# Reading an antibody interface on L-rhamnose mutarotase

The target is L-rhamnose mutarotase from Eubacteriales, possibly just one domain of it. The binder is an antibody Fv with a heavy chain (HC) and a light chain (LC).

Target sequence: MRIGRVVKVKADMKERYKQLHAKPWAEVTKAIHDCNIKNFSIYLKGELLFSYFEYIGDNYAQDMKALDELTKDWLKETDQCQEPVEGALEGELWSVMEEVFYQE

Starting design: VH: EVQLLESGGGLVQPGGSLRLSCAASGFTFKKNIMTWVRQAPGKGLEWVSSINNDGSSTYYADSVKGRFTISRDNSKNTLYLQMNSLRAEDTAVYYCAKLPFLRLLPIGEPLWGRGTLVTVSS VL: DIQMTQSPSSLSASVGDRVTITCRASQSPYGPLNWYQQKPGKAPKLLIYAASTLQSGVPSRFSGSGSGTDFTLTISSLQPEDFATYYCQQAFDYTATFGQGTKLEIK

Backbone model:
Amino acid sequence: MRIGRVVKVKADMKERYKQLHAKPWAEVTKAIHDCNIKNFSIYLKGELLFSYFEYIGDNYAQDMKALDELTKDWLKETDQCQEPVEGALEGELWSVMEEVFYQE
Amino acid sequence: EVQLLESGGGLVQPGGSLRLSCAASGFTFKKNIMTWVRQAPGKGLEWVSSINNDGSSTYYADSVKGRFTISRDNSKNTLYLQMNSLRAEDTAVYYCAKLPFLRLLPIGEPLWGRGTLVTVSS
Amino acid sequence: DIQMTQSPSSLSASVGDRVTITCRASQSPYGPLNWYQQKPGKAPKLLIYAASTLQSGVPSRFSGSGSGTDFTLTISSLQPEDFATYYCQQAFDYTATFGQGTKLEIK
Repeated sequence: MRIGRVVKVKADMKERYKQLHAKPWAEVTKAIHDCNIKNFSIYLKGELLFSYFEYIGDNYAQDMKALDELTKDWLKETDQCQEPVEGALEGELWSVMEEVFYQE
Repeated sequence: EVQLLESGGGLVQPGGSLRLSCAASGFTFKKNIMTWVRQAPGKGLEWVSSINNDGSSTYYADSVKGRFTISRDNSKNTLYLQMNSLRAEDTAVYYCAKLPFLRLLPIGEPLWGRGTLVTVSS
Repeated sequence: DIQMTQSPSSLSASVGDRVTITCRASQSPYGPLNWYQQKPGKAPKLLIYAASTLQSGVPSRFSGSGSGTDFTLTISSLQPEDFATYYCQQAFDYTATFGQGTKLEIK
């Protein structure tokens, strides 16, 4: 399963966001792998962050819940840098995007 | 108080049209995906249509595509279903619903209206 | 285009029985797998979400399990108020799919 998402980065937090992701915590990279995520990338343009990842497990909801628990301290750091885009759903930080094209 | 209240059901002849409304209260309507689900008498639940939070994307079951149109008015906290070219198999109770749709876990509890009956009969 | 197949279509059981209802998806669902209870003339009531998480206020005799394409709802000791129709449901990316339902009747 392919997931594309968008969020805003706070203008004064761009450098902090890049620094965090230049050397992610070892426990975060392990948790991403253990929760069946591969090909995870994040792109910055202006004040927008675009993330892409592939989920290869059997229970997405359960694995994402486990990931949140395992990475809660990391998320405290990254959440400070991010805010929902205009038009985000209630309670949503990262907005899930519609896939309009895919080629293997 | 969190509520969804459907209206506009009734008896209509085949080939006719009907417009359903759903008044929402007690939650931030404009930030939520909204859905119509129907249930024919004595039958199971069938998803009919969904609309995203700003109304820019709409989705339909194959059984209703081209005949039904979902819409919303966020200034009035109201969801609509325009039903055209009605058929006997469209006879059902129509529920307005807020269902958990996202790839991530749900954004609150699901909410269902009490339903409005649509009968398509000559 | 995920199809949900429930088994059995109907079931007769006695108060105190252990009941198991199954739901099979045509492919691994991407969205949470939910279980609803519906009584005649009422809107559906959520029992279980994300395959195994018990909804607040739902008695602990209800439980859910499963992953991949195979999911189960279990009632450990059937009570008189549990005679109803049960639906599995998956919702993902603005679409939803319900199983055809399992009617649980008193024996």

All structures here are predictions, and every effect on binding is computed from them rather than measured. Numbering runs sequentially along each chain, and residues without an HC or LC label belong to the target.

In the starting design, the heavy chain holds a target loop. HC Lys31 and HC Asn32 hydrogen-bond to Glu90, HC Ile33 and HC Asn53 rest against Leu89, and HC Asn53 also bonds to the Gly87 backbone. In CDR-H3, HC Arg103 meets Val96, while HC Leu105 lies against Ala61 and Lys65. LC Tyr30 and LC Phe92 cover the target's Met1.

Each trial modifies the working design, the best so far, and its replacements are kept only if it ranks higher.

## Trial 1: HC 59 and LC 30

With HC Tyr59 to Ala and LC Tyr30 to Leu, predicted binding is about the same. HC Tyr59 only grazes the target's Glu98, so alanine gives up little. LC Leu30 still covers Met1 and adds a backbone hydrogen bond with Tyr60, while LC Pro32 settles against Ala61. Neither aromatic ring appears essential here.

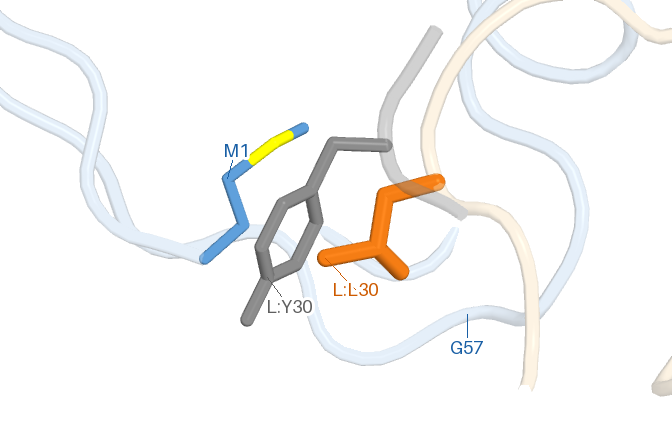
LC Tyr30 to Leu beside target Met1 and Gly57, with the old side chain gray, the new one orange and the target blue. Here and below, any dashes link polar atoms that lie close in one sampled model; some don't hold up in repeat predictions, and the text doesn't count them.

## Trial 2: LC 53

LC Thr53 to Asp leaves the modelled interaction essentially unchanged. A glancing contact with the target's Lys65 becomes a salt bridge. Charge pairs often earn little at a protein surface, since both partners must give up favorable contacts with water, and that may apply here.

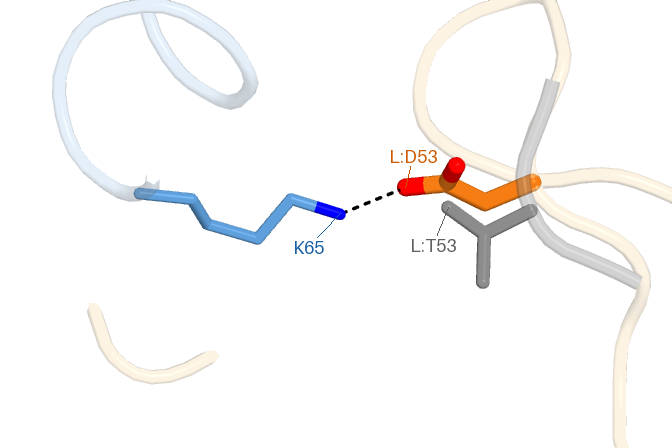
LC Thr53 to Asp beside target Lys65.

## Trial 3: HC 104

HC Leu104 to Glu gives a predicted loss. Neither side chain touches the target consistently, so the contacts do not explain it. One possibility is that a negative charge is unwelcome near this acidic region of the target.

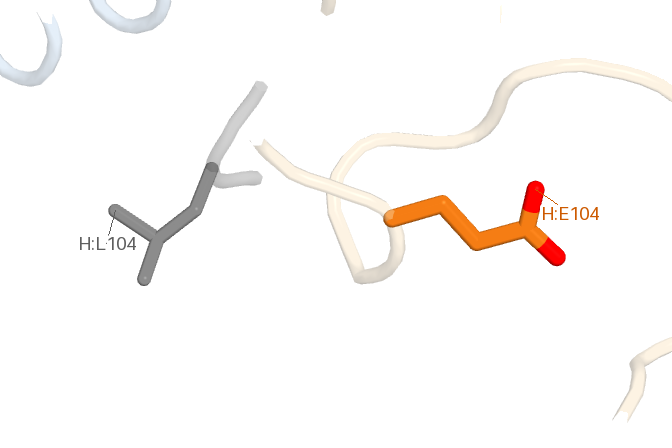
HC Leu104 to Glu, with the old binder overlaid on the new pose and no target residue near enough to draw.

## Trial 4: LC 30

LC Tyr30 to Phe scores level with the working design. The ring keeps Met1 and reaches Tyr55, while HC Leu102 gains contact with Met1 and Tyr60, and HC Leu105 with Met64. The tyrosine hydroxyl seems dispensable at this stage, and extra contacts need not mean a better design.

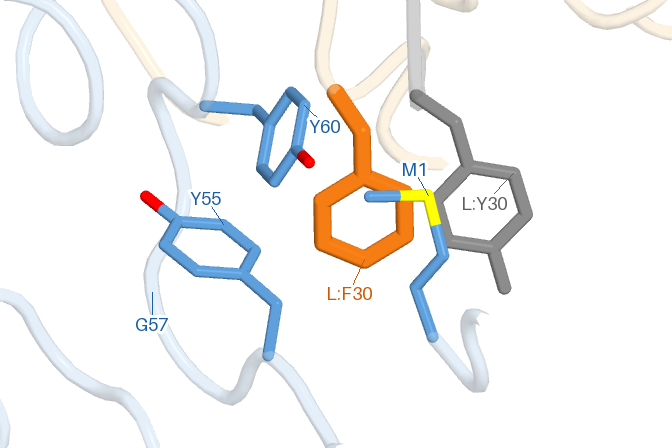
LC Tyr30 to Phe among target Met1, Tyr55, Gly57 and Tyr60.

## Trial 5: HC 32

After HC Asn32 to Leu, predicted binding is far weaker. Asparagine hydrogen-bonds to the target's Glu90, and leucine, though similar in size, has no polar group to do so. The complex can no longer be placed reliably, which suggests that this small polar residue helps anchor the pose.

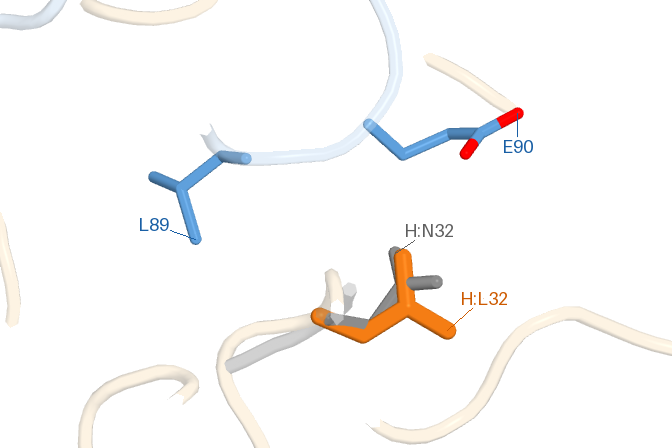
HC Asn32 to Leu near target Leu89 and Glu90.

## Trial 6: LC 32 and LC 95

LC Pro32 to Thr together with LC Thr95 to Ser gives a predicted gain. Neither new residue holds the target, and the proline only brushed Ala61. The gains lie elsewhere: LC Tyr30 and LC Gly31 form backbone hydrogen bonds with Tyr60 and Asp58, respectively, and HC Leu105 meets Met64. Removing proline may let CDR-L1 settle, but the two effects cannot be separated. Both replacements enter the working design.

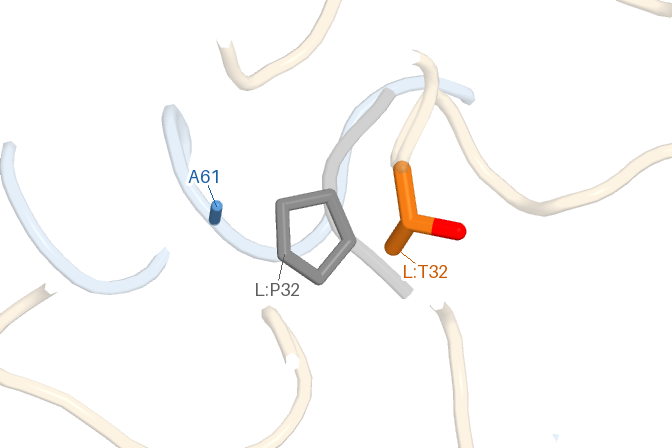
LC Pro32 to Thr beside target Ala61.

## Trial 7: HC 105

HC Leu105 to Ile makes no appreciable difference to predicted binding. Isoleucine, which branches closer to the backbone, loses leucine's contact with Met64 on the target helix. That contact apparently contributes little, and leucine stays.

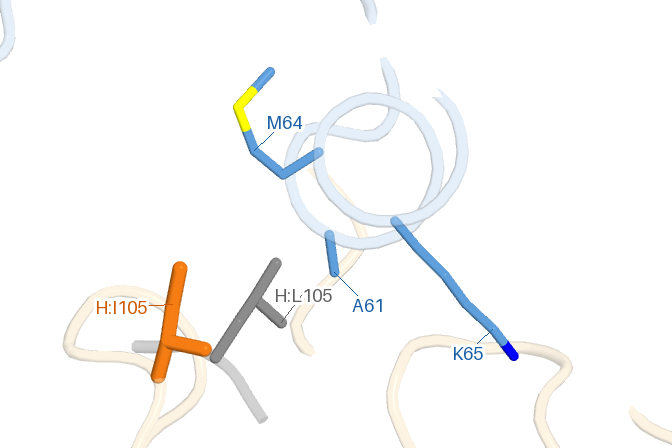
HC Leu105 to Ile near target Ala61, Met64 and Lys65.

## Trial 8: HC 32 and HC 103

Combining HC Asn32 to Phe with HC Arg103 to Thr weakens the modelled interaction. HC Phe32 lies against Glu90 without the hydrogen bond. HC Thr103 touches Tyr60, whereas arginine skimmed a wider patch of Arg2, Ile3, Tyr60, Val96 and Met97. The missing bond fits trial 5, although either replacement could be responsible.

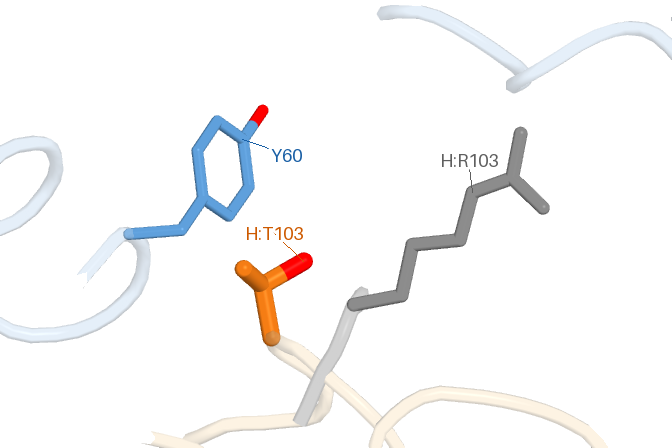
HC Arg103 to Thr near target Tyr60, with the old binder overlaid on the new pose.

## Trial 9: HC 103 and LC 31

The design with HC Arg103 to Lys and LC Gly31 to Tyr ranks lower. HC Lys103 meets Val96, and LC Tyr31 lies against Met1 and Tyr60, but the pose moves. The CDR-L1 backbone bonds to Asp58 and Tyr60 disappear, as do the contacts of LC Tyr30 with Tyr55 and HC Leu104 with Leu89. A new bond from HC Tyr59 to Glu98 does not compensate. Glycine may permit a close approach that tyrosine blocks, though the lysine could also matter.

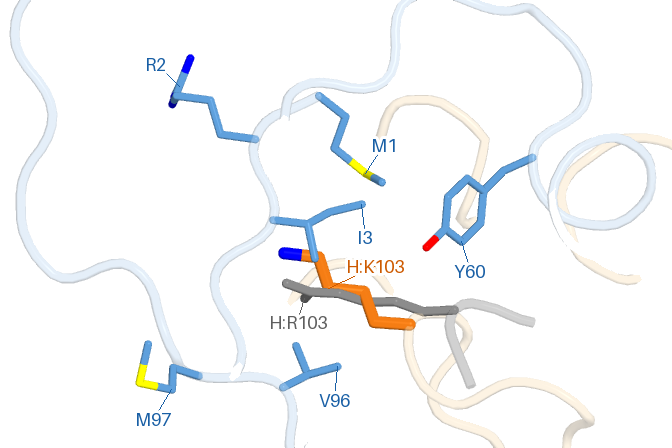
HC Arg103 to Lys among target Met1, Arg2, Ile3, Tyr60, Val96 and Met97.

## Trial 10: HC 104

HC Leu104 to Glu, now tested in the updated working design, scores below it. Here leucine sits against the target's Leu89 and Val96. Glutamate keeps only Leu89, while HC Ser57 gains a hydrogen bond to Glu98. A carboxylate probably suits this hydrophobic patch poorly, especially with Glu92 nearby.

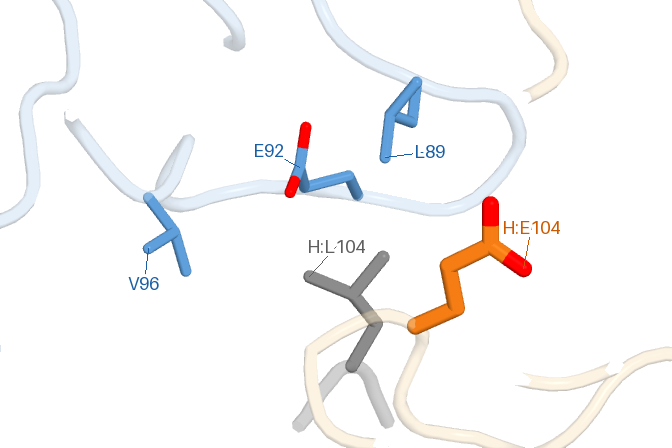
HC Leu104 to Glu near target Leu89, Glu92 and Val96.

## Trial 11: HC 32 and HC 33

Predicted binding is weaker with HC Asn32 to Arg and HC Ile33 to Leu. Arginine trades the hydrogen bond to Glu90 for a salt bridge, but HC Leu33 loses isoleucine's contact with Leu89, and HC Leu105 leaves Met64. Fit may matter more than charge pairing along this target loop, though neither replacement is isolated.

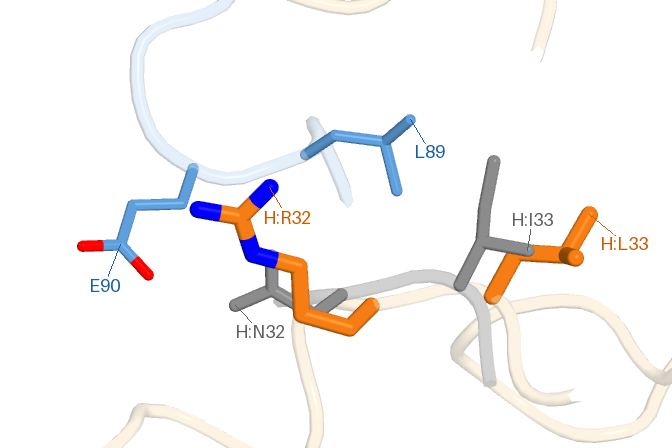
HC Asn32 to Arg and HC Ile33 to Leu beside target Leu89 and Glu90.

## Trial 12: LC 29

With LC Pro29 to Ile, the modelled interaction gets stronger. Neither residue makes a lasting target contact. However, neighboring LC Tyr30 gains a hydrogen bond to the Met1 backbone, HC Arg103 comes against Met1, and framework residue LC Ser67 meets Asp58. Proline restricts backbone geometry, so its removal plausibly lets CDR-L1 fit more closely. The replacement is carried forward.

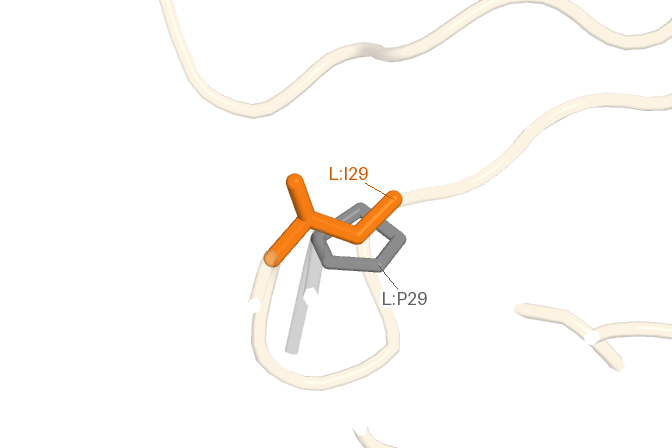
LC Pro29 to Ile, with no target residue near enough to draw.

## Trial 13: HC 105 and LC 91

Pairing HC Leu105 to Ile with LC Ala91 to Gly brings a predicted loss. HC Ile105 contacts Leu89 instead of Met64, HC Pro106 leaves the target's Gly91, and LC Tyr30 loses its bond to Met1. LC position 91 has no regular target contact either way. Since isoleucine was neutral in trial 7, added flexibility from glycine is a suspect, but the working design has changed since then.

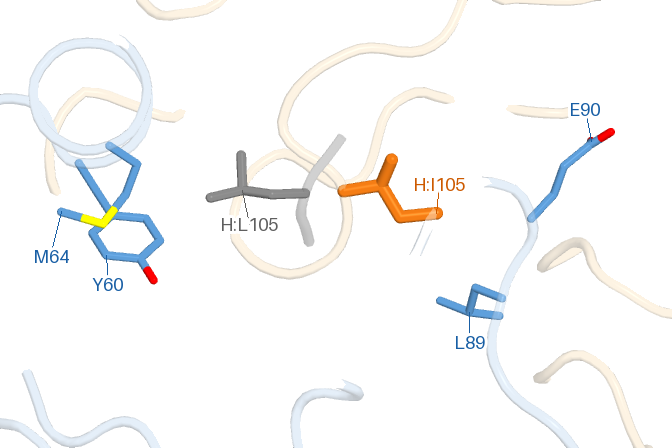
HC Leu105 to Ile near target Tyr60, Met64, Leu89 and Glu90.

## Trial 14: HC 103 and HC 104

HC Arg103 to Tyr plus HC Leu104 to Glu scores far below the working design. HC position 103 switches from Met1 to Val96, HC position 104 loses both Leu89 and Val96, and LC Ser52 no longer bonds to Gln62. CDR-H3 thus gives up its hold on both Met1 and Leu89 from these positions, which may explain the size of the drop.

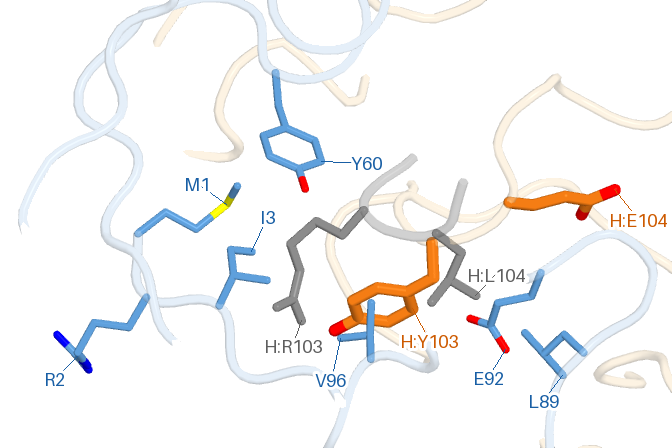
HC Arg103 to Tyr and HC Leu104 to Glu among target Met1, Arg2, Ile3, Tyr60, Leu89, Glu92 and Val96.

## Trial 15: HC 103

On its own, HC Arg103 to Tyr weakens predicted binding. The ring again meets Val96 in place of Met1, so arginine's long, flexible side chain may fit this site better. The loss is smaller than in trial 14, indicating that the glutamate added its own penalty there.

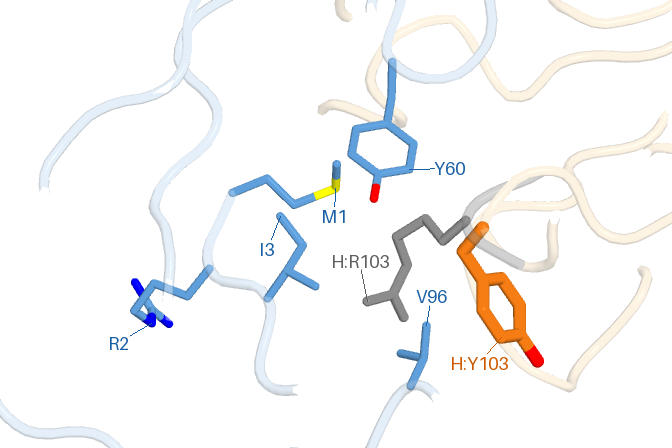
HC Arg103 to Tyr among target Met1, Arg2, Ile3, Tyr60 and Val96.

## Trial 16: HC 101 and HC 105

HC Phe101 to Val with HC Leu105 to Ile ranks lower. The Met64 contact goes, and HC Lys31 slips off Leu89. Neither residue at HC position 101 engages the target. The phenylalanine may support the shape of CDR-H3, but this pair cannot establish that.

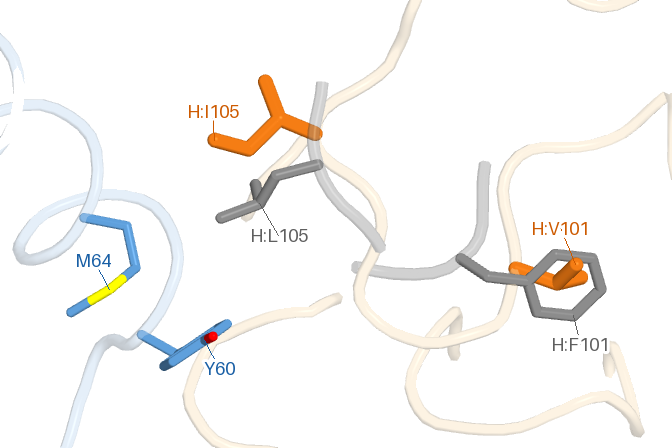
HC Leu105 to Ile and HC Phe101 to Val, shown with target Tyr60 and Met64.

## Trial 17: HC 103 and LC 52

The modelled interaction gets weaker with HC Arg103 to Glu and LC Ser52 to Ile. HC Glu103 leaves Met1 for Leu89 and Val96, bringing its negative charge close to Glu92. LC Ile52 touches Gln62 but cannot keep serine's hydrogen bond. HC Leu102 gains Tyr60, while HC Lys31, HC Leu104 and HC Leu105 lose Leu89, Val96 and Met64, respectively. Repulsion and the lost bond could both contribute.

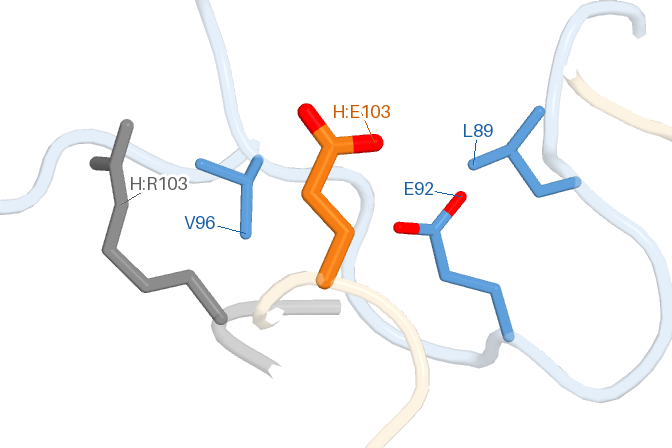
HC Arg103 to Glu near target Leu89, Glu92 and Val96, with the old binder overlaid on the new pose.

## Trial 18: HC 102 and HC 106

For HC Leu102 to Ala with HC Pro106 to Leu, predicted binding is weaker. HC position 102 stays at the fringe of Tyr60 and Ala61, while HC Leu106 exchanges proline's contact with Gly91 for faint ones with Leu89 and Glu90. HC Arg103 bonds to the Arg2 backbone and HC Leu105 reaches Tyr60, but HC Lys31 and HC Leu104 both lose Leu89. This proline may hold a useful loop shape, though the alanine could share responsibility.

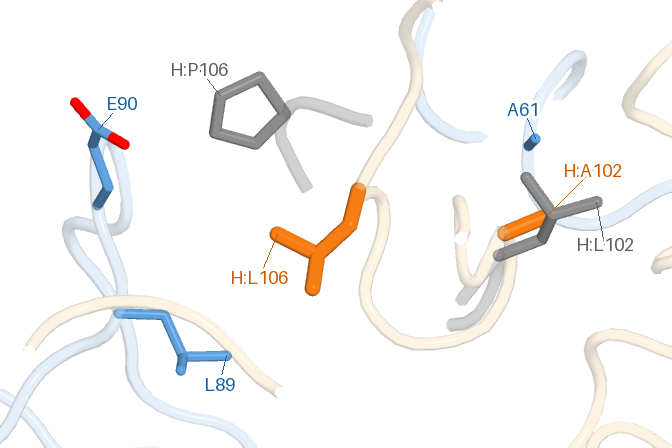
HC Pro106 to Leu and HC Leu102 to Ala near target Ala61, Leu89 and Glu90, with the old binder overlaid on the new pose.

## What this target wants from a binder

The best design comes from trial 12 and carries LC Pro29 to Ile, LC Pro32 to Thr and LC Thr95 to Ser. It ranks far higher than the start, with a confidently predicted interface, although none of these residues steadily touches the target.

Final design: VH: EVQLLESGGGLVQPGGSLRLSCAASGFTFKKNIMTWVRQAPGKGLEWVSSINNDGSSTYYADSVKGRFTISRDNSKNTLYLQMNSLRAEDTAVYYCAKLPFLRLLPIGEPLWGRGTLVTVSS VL: DIQMTQSPSSLSASVGDRVTITCRASQSIYGTLNWYQQKPGKAPKLLIYAASTLQSGVPSRFSGSGSGTDFTLTISSLQPEDFATYYCQQAFDYSATFGQGTKLEIK

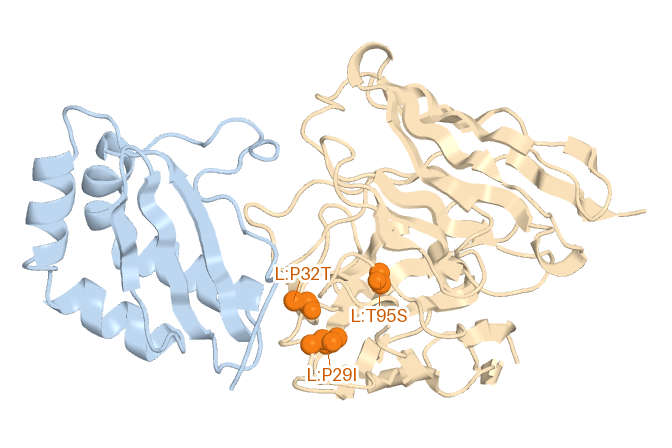
The final complex, with the target pale blue, the binder pale orange and side chains that differ from the start as orange spheres.

Along the target loop around Leu89 and Glu90, the predictions favor a small hydrogen-bonding asparagine at HC 32, supported by HC Lys31 and HC Asn53. They also favor hydrophobic cover from HC Ile33 on Leu89 and HC Leu104 on Leu89 and Val96, with HC Pro106 against Gly91.

Around Met1, the favored arrangement has arginine at HC 103, phenylalanine at LC 92 and a large hydrophobic residue at LC 30. CDR-L1 scores best without its prolines and with LC Gly31 retained, its backbone bonding to Asp58 and Tyr60. The small hydroxyl side chains of LC Ser52 and LC Thr53 bond to Gln62.

The predictions argue most directly against leucine at HC 32, tyrosine at HC 103 and glutamate at HC 104. Paired trials also caution against bulk at HC 32 or LC 31 and negative charge at HC 103. Added salt bridges bring no predicted gain in these trials, so the computed preference is for loops shaped to seat their backbones and existing side chains closely on the target.